# A minibinder against a Marinospirillum SCP-2 family protein

The target, an SCP-2 sterol transfer family protein from Marinospirillum (possibly a single domain of it): MLKLRFLLWMLGRLLKGAWRKDEAFRQKLEQQPLRFVIKTSDQRLGRSYSLQPNGIQSTSGDLDQADMKLVFNTPTEAWQTLTSKDKNAFMRAIQEGAVKVEGDYKQLFHLQGLMKHLKV

The starting binder, 91 residues long: MSLKKLSEKEKEKLLKEVLKVLEKIDNSSNSEKISVYIMMFKLIISAGIDGDPDWLEIYEDFKEELEKHANDPQIKKLLKEMEKLEKKLNQ

Here is the predicted structure of the unmutated complex.
Amino acid sequence: MLKLRFLLWMLGRLLKGAWRKDEAFRQKLEQQPLRFVIKTSDQRLGRSYSLQPNGIQSTSGDLDQADMKLVFNTPTEAWQTLTSKDKNAFMRAIQEGAVKVEGDYKQLFHLQGLMKHLKV
Amino acid sequence: MSLKKLSEKEKEKLLKEVLKVLEKIDNSSNSEKISVYIMMFKLIISAGIDGDPDWLEIYEDFKEELEKHANDPQIKKLLKEMEKLEKKLNQ
Repeated sequence: MLKLRFLLWMLGRLLKGAWRKDEAFRQKLEQQPLRFVIKTSDQRLGRSYSLQPNGIQSTSGDLDQADMKLVFNTPTEAWQTLTSKDKNAFMRAIQEGAVKVEGDYKQLFHLQGLMKHLKV
Repeated sequence: MSLKKLSEKEKEKLLKEVLKVLEKIDNSSNSEKISVYIMMFKLIISAGIDGDPDWLEIYEDFKEELEKHANDPQIKKLLKEMEKLEKKLNQ
């Protein structure tokens, strides 16, 4: 069973890879940068991501200036949601209560579009 | 432990050698669980080669996970490779 910390760390590496290799990914960030956090409801694990036209930063911990935060109940639900190829995965997870969105909910659609550029 | 005894090129060469050993272990494995663990180990080592600032923290978390299954001979083999790597990094 993979730990959530490994998953969140790998996501940062996948985002950096997309930024380097995918011009469409970079163009989306030029139009709209994104700062987001993924964390657990007990706040024991979290990772912040700064997606900018000029680069990707990923660090452990929370970020007060994030546009949006995803708060998952369990590592299993986070894994299933974040690795799903189903475009409805985030909305289904929100409807089922597996994740709570803090901040600007519209940014979730932007994040979903960006994540389609990631190779798993 | 400290990783300052080796140059960056020496660290990269050592980590690439670990990737070759892991590939050989993977080719001799019949277990899907062991193959997943080997894939994770390879990803962590590759991150070390790339200079990822968090790779040692992830390495330690992965080692703790493997230690939970230390009675499996193939997991013991992976743990022995981790011990060899750590000794070389500290020399």

The site centred on the target's N-terminal helix, where hydrophobic L2, F6, W9 and M10 sat among basic R5 and R13, with R47 on a nearby strand. The starting binder met the hydrophobic residues mainly through helices 2 and 3, and the arginines through aspartates.

All structures and binding outcomes here were computed, and none was measured. Each trial was compared with the reference, the best design up to that point.

## Helix 2 and the adjoining loop

Trial 1 made three swaps in the binder: L to M at position 43, A to R at 47 and D to L at 52. L43 had rested on target M10, A47 had lain against target W9 and R13, and loop residue D52 had hydrogen-bonded to W9 and paired with R13. The predicted effect was strongly negative. The model could not place the variant reliably, and the loss could not be assigned to any one swap.

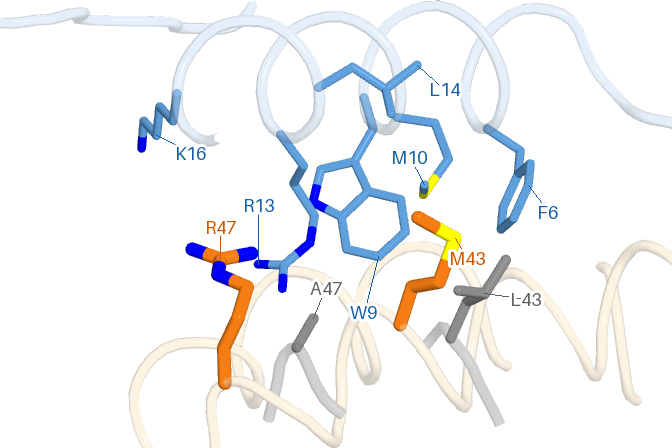
A to R at 47 and L to M at 43, overlaid on the reference pose near target F6, W9, M10 and R13, with old side chains gray, new ones orange and target residues blue. In every panel, a dashed line is a polar contact in that particular model; the discussion ignores those that don't recur across predictions.

Trial 2 changed D to L at position 54, a loop residue salt-bridged to target R47. Predicted affinity decreased sharply, and no dependable complex emerged. Leucine cannot pair with arginine, so losing the bridge was the likely cause.

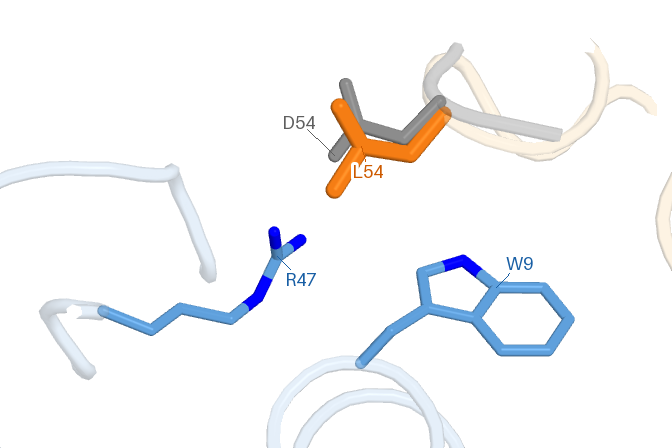
D to L at 54, overlaid on the reference pose with target W9 and R47.

Trial 3 swapped I to T at position 44, which had nestled against target F6 and W9. By the model, this variant was far less likely to bind, and its placement was uncertain. Threonine, smaller and polar, probably covered those aromatic rings poorly.

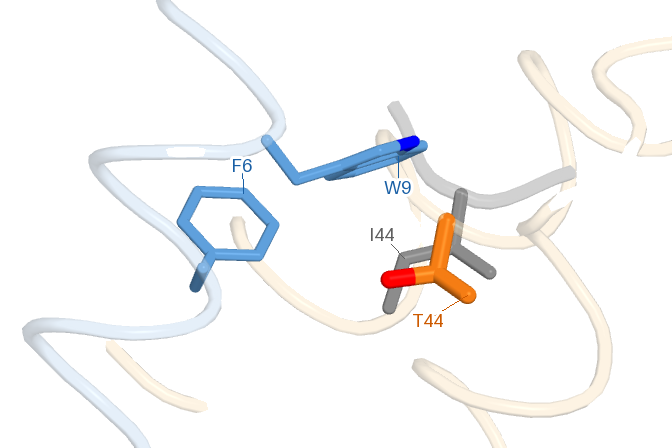
I to T at 44, with target F6 and W9.

## Helix 3, the periphery and the arginine contacts

Trial 4 changed H to Y at position 69, a helix 3 residue with no lasting target contact. Predicted affinity stayed about level. The tyrosine did not engage the target either, and the reference was retained.

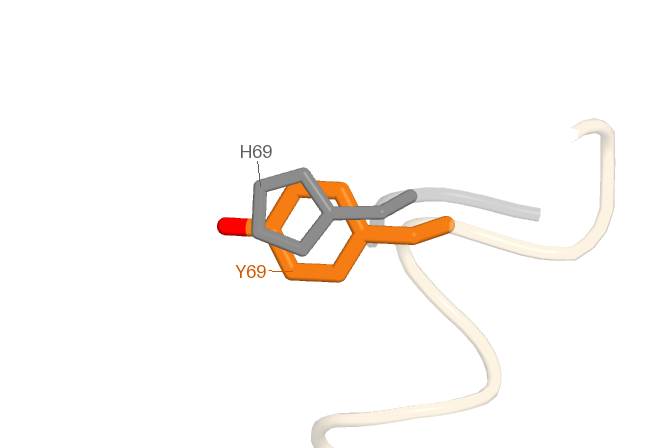
H to Y at 69, with no target residue close enough to draw.

Trial 5 swapped E to R at position 57, also in helix 3 and without a stable contact. The predicted effect was negative. The arginine sat close to target R5 and R47, and binder D61 no longer lay against R5. Repulsion between positive charges probably explained the decline.

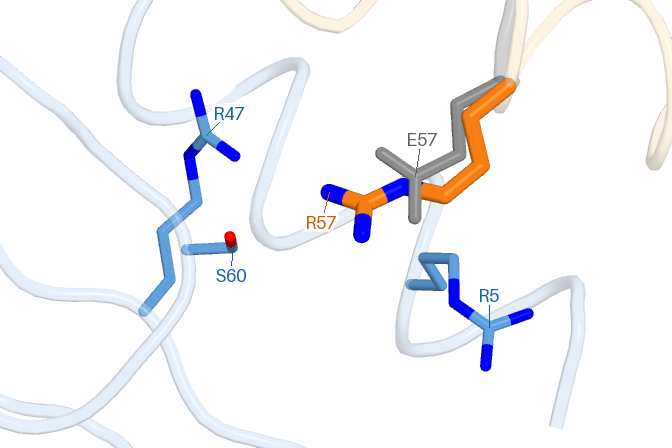
E to R at 57, with target R5, R47 and S60.

Trial 6 changed D to N at position 52, the residue that held both target W9 and R13. Predicted affinity fell steeply, leaving no trustworthy pose. Asparagine keeps roughly the same shape and can still hydrogen-bond, which suggested that the negative charge itself mattered.

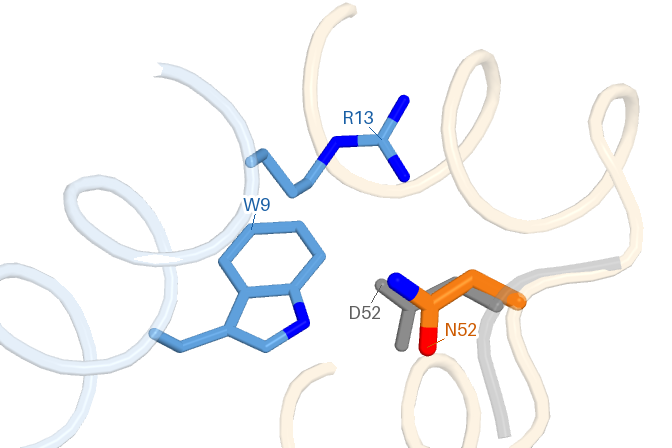
D to N at 52, overlaid on the reference pose with target W9 and R13.

Trial 7 tested A to R at position 47 alone, where the alanine had fitted against target W9 and R13. The model rated binding much less likely and found no settled arrangement. A long, positive side chain probably crowded this spot and repelled R13.

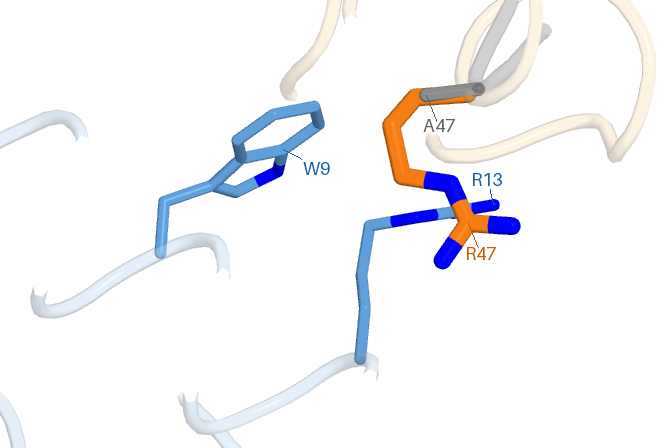
A to R at 47, overlaid on the reference pose with target W9 and R13.

Trial 8 swapped E to D at position 23, a helix 1 residue that did not regularly touch the target. The predicted effect was neutral. The shorter acid also stayed out of the interface, and the starting design remained the reference.

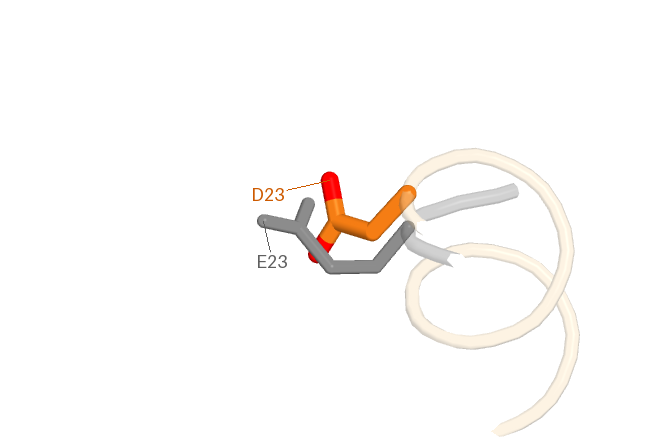
E to D at 23, with no target residue close enough to draw.

Trial 9 combined S to T at position 7, E to D at 8 and A to G at 47. Only the alanine had made steady contact, with target W9 and R13. Predicted affinity increased, and all three swaps passed into the new reference. T7 and D8 made no lasting contacts and G47 only grazed W9 and R13, but binder D50 now lay against R13. Removing the methyl group may have given R13 room, consistent with the arginine result at 47, although no swap here was tested alone.

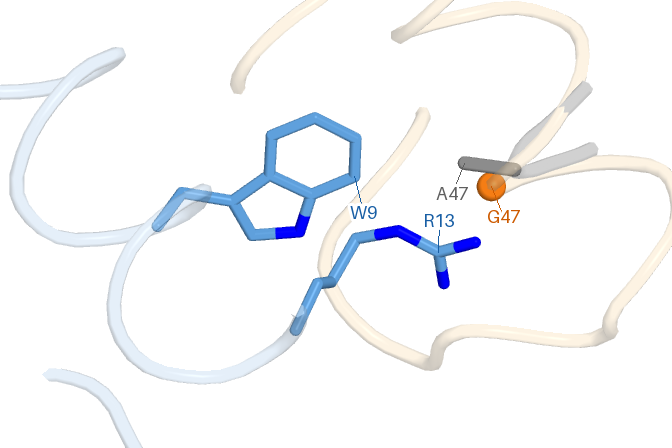
A to G at 47, with target W9 and R13.

## The loop and helix 3

Trial 10 changed D to H at position 54, the partner of target R47. The predicted effect was large and negative. Histidine held no steady contact, and binder D61 stopped resting on target R5. As with leucine, the missing carboxylate was the likely reason.

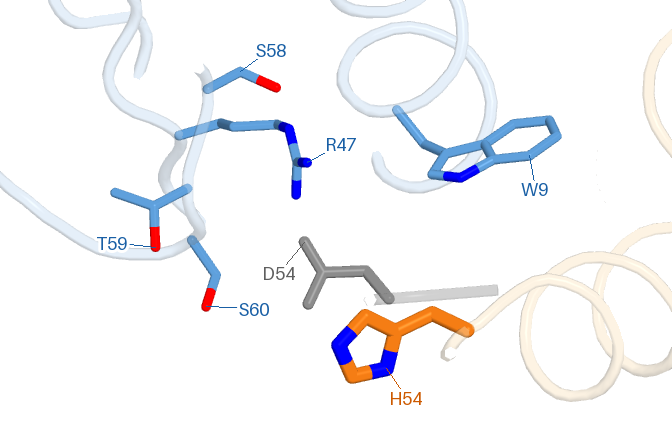
D to H at 54, with target W9, R47, S58, T59 and S60.

Trial 11 swapped D to K at position 52, where the aspartate had bonded to target W9 and R13. The variant was far less likely to bind, by the model, which could not dock it convincingly. Lysine reversed the charge beside R13, and the result agreed with asparagine in pointing to a need for an acid.

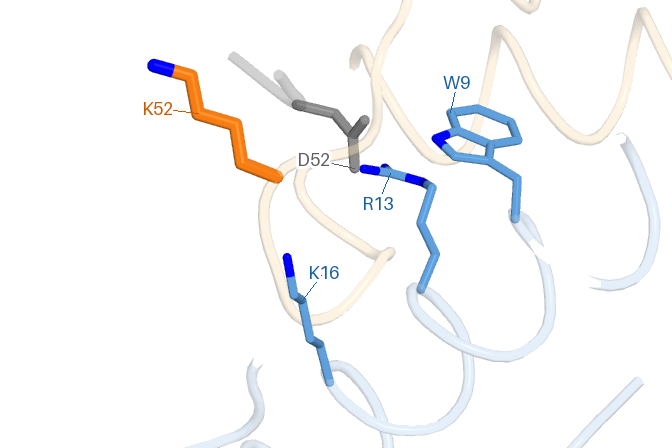
D to K at 52, overlaid on the reference pose with target W9, R13 and K16.

Trial 12 changed F to L at position 62 in helix 3, which had leaned on target L2. Predicted affinity dropped heavily, and the binding arrangement became unreliable. Leucine is also hydrophobic, so the ring's size and shape probably mattered, either for covering L2 or for bracing the binder's own helices.

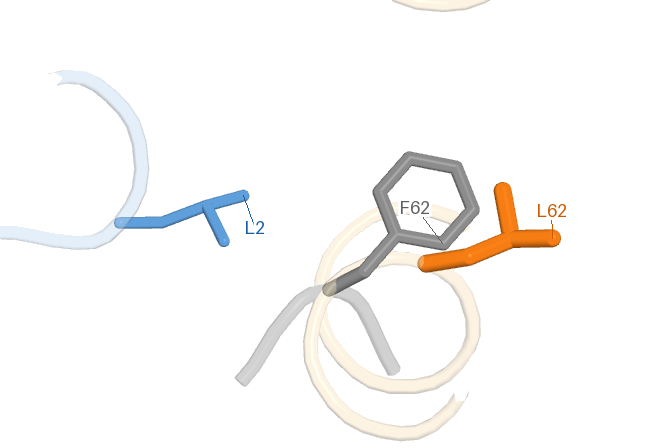
F to L at 62, overlaid on the reference pose with target L2.

Trial 13 swapped D to S at position 52, D to I at 54 and E to N at 57. D52 had engaged target W9 and R13, D54 had paired with target R47, and E57 had just brushed target R5. The predicted effect was severely negative, with no credible complex. Three acids disappeared together, so their shares were inseparable, but the loss matched the single swaps at 52 and 54.

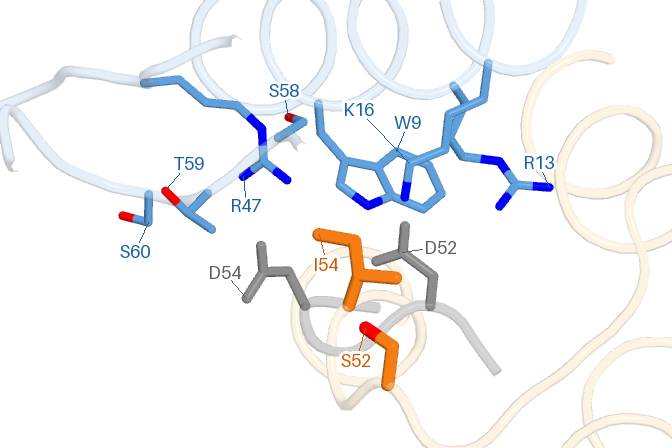
D to I at 54 and D to S at 52, overlaid on the reference pose near target W9, R13, K16 and R47.

## Helix 1 and the rest of the bundle

Trial 14 changed L to A at position 89 in helix 4, which had no steady contact with the target. By the model, the variant was more likely to bind, and it became the reference. The alanine made no contact either. Elsewhere, binder D8 gained a salt bridge to target R20, and binder K11 settled against target R13 despite their like charges, while D50 lost its close fit there. The effect was presumably indirect, and the contacts did not show how it arose.

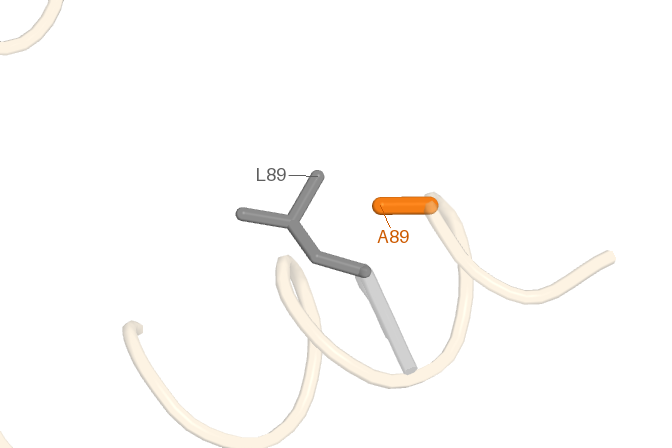
L to A at 89, with no target residue close enough to draw.

Trial 15 swapped L to E at position 15 in helix 1, where the leucine had touched target F6, M10, L14 and V120. Predicted affinity decreased. The glutamate kept only M10 and L14, and the surrounding contacts shifted: binder V18 and L22 reached target F6 and binder D26 paired with target K3, but binder L19 left target W79. Burying a charge in this hydrophobic patch probably cost more than the new contacts returned.

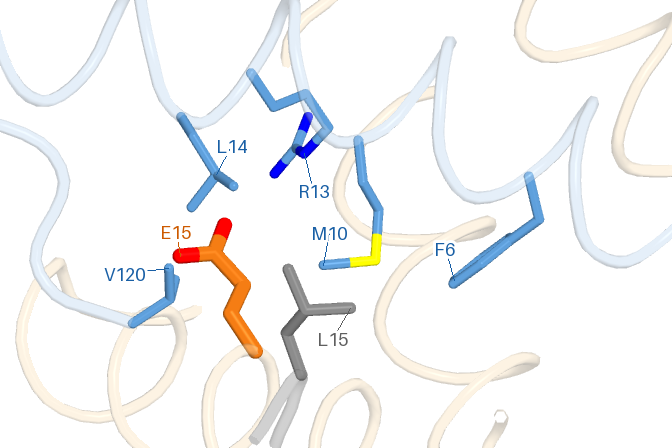
L to E at 15, with target F6, M10, R13, L14 and V120.

Trial 16 changed L to V at position 43, S to W at 46 and I to V at 58. L43 had lain on target F6 and M10, with a backbone hydrogen bond to target R13. S46 had also hydrogen-bonded to R13, and I58 had rested on target R5 and W9. Binding became much less likely in the model. Both valines kept their side-chain partners, and V43 added W9, but both hydrogen bonds vanished and W46 hardly reached R13. Binder L15 also lost target F6 and V120. Tryptophan's bulk or the shorter valines may have spoiled the fit, but no swap was isolated.

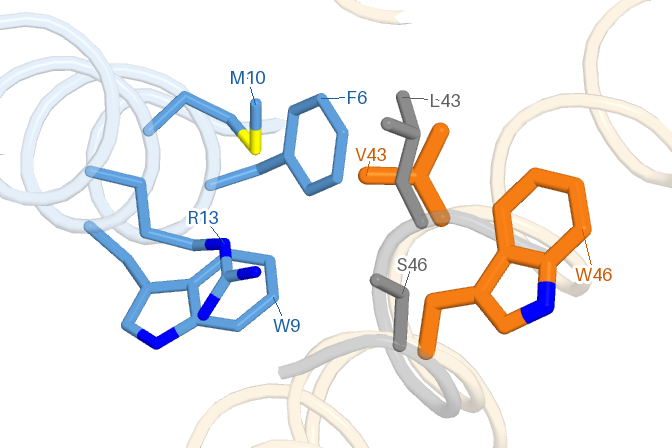
L to V at 43 and S to W at 46, with target F6, W9, M10 and R13.

Trial 17 swapped K to R at position 11, where the lysine had lain against target R13 and near target R20. The predicted effect was positive, and this design took over as the reference. The arginine remained near both positive charges but now rested on target M10. Binder D50 regained its close fit with R13, while L43 and S46 lost their hydrogen bonds to it. Since the charge was unchanged, better packing was the likelier explanation.

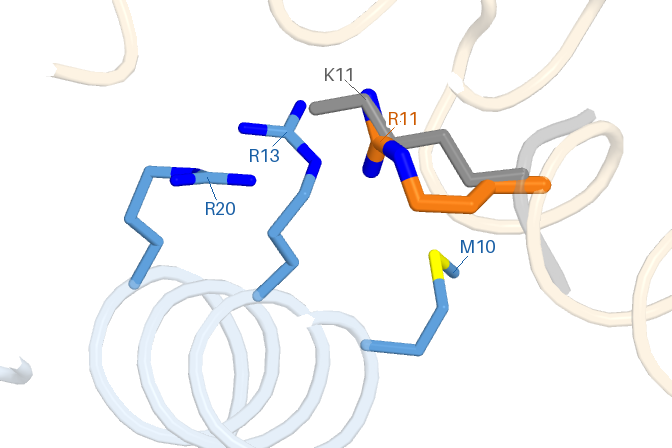
K to R at 11, with target M10, R13 and R20.

Trial 18 changed I to F at position 25, a loop residue without a persistent target contact. Predicted affinity decreased greatly. The phenylalanine made no steady contact either, yet binder D52 lost its salt bridge to target R13, and D54 lost a hydrogen bond to the backbone of target S60. The larger ring may have disturbed the binder's own packing, though the contacts did not reveal how.

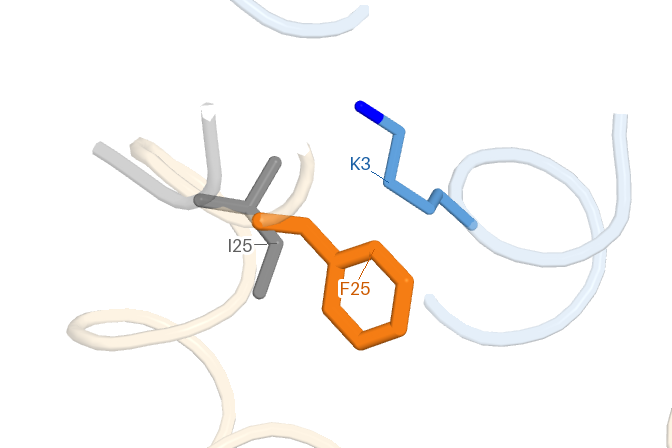
I to F at 25, with target K3.

## The interface as a whole

The best design came from trial 17: MSLKKLTDKEREKLLKEVLKVLEKIDNSSNSEKISVYIMMFKLIISGGIDGDPDWLEIYEDFKEELEKHANDPQIKKLLKEMEKLEKKANQ

It carried S to T at position 7, E to D at 8, K to R at 11, A to G at 47 and L to A at 89. Its predicted affinity was far above that of the starting design, and its interface was modelled with confidence.

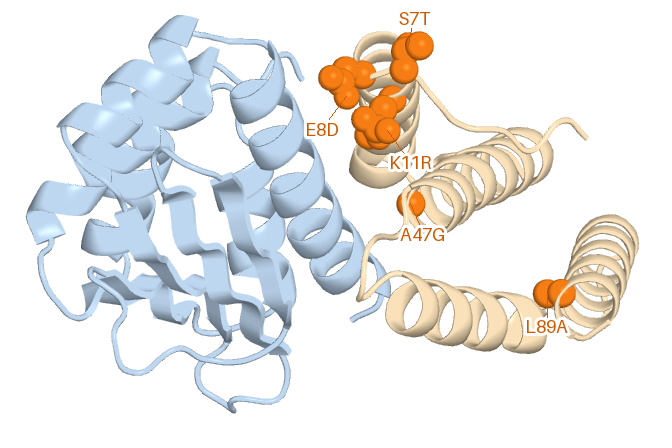
The final complex, with the target pale blue, the binder pale orange and the side chains that differ from the start as orange spheres.

The predictions favored a hydrophobic centre bordered by acids. Binder L15, M40, L43, I44, I58 and F62 covered target L2, F6, W9 and M10, while binder L19 and L22 reached target W79. Single swaps supported leucine at 15, isoleucine at 44 and phenylalanine at 62.

At the border, the model most clearly favored aspartate at 52, facing target W9, R13 and K16, and at 54, facing target R47. Binder D8, E12, D50 and D61 added salt bridges to target R20, K21, R13 and R5, respectively. Position 47 suited a very small residue, and position 11 did better with arginine, which lay against target M10.

The predictions argued against removing either loop aspartate, putting arginine at 47 or 57, and making the hydrophobic centre polar. Positions outside the interface also called for care: the swaps at 23 and 69 were neutral, but alanine at 89 was favored and phenylalanine at 25 was strongly disfavored.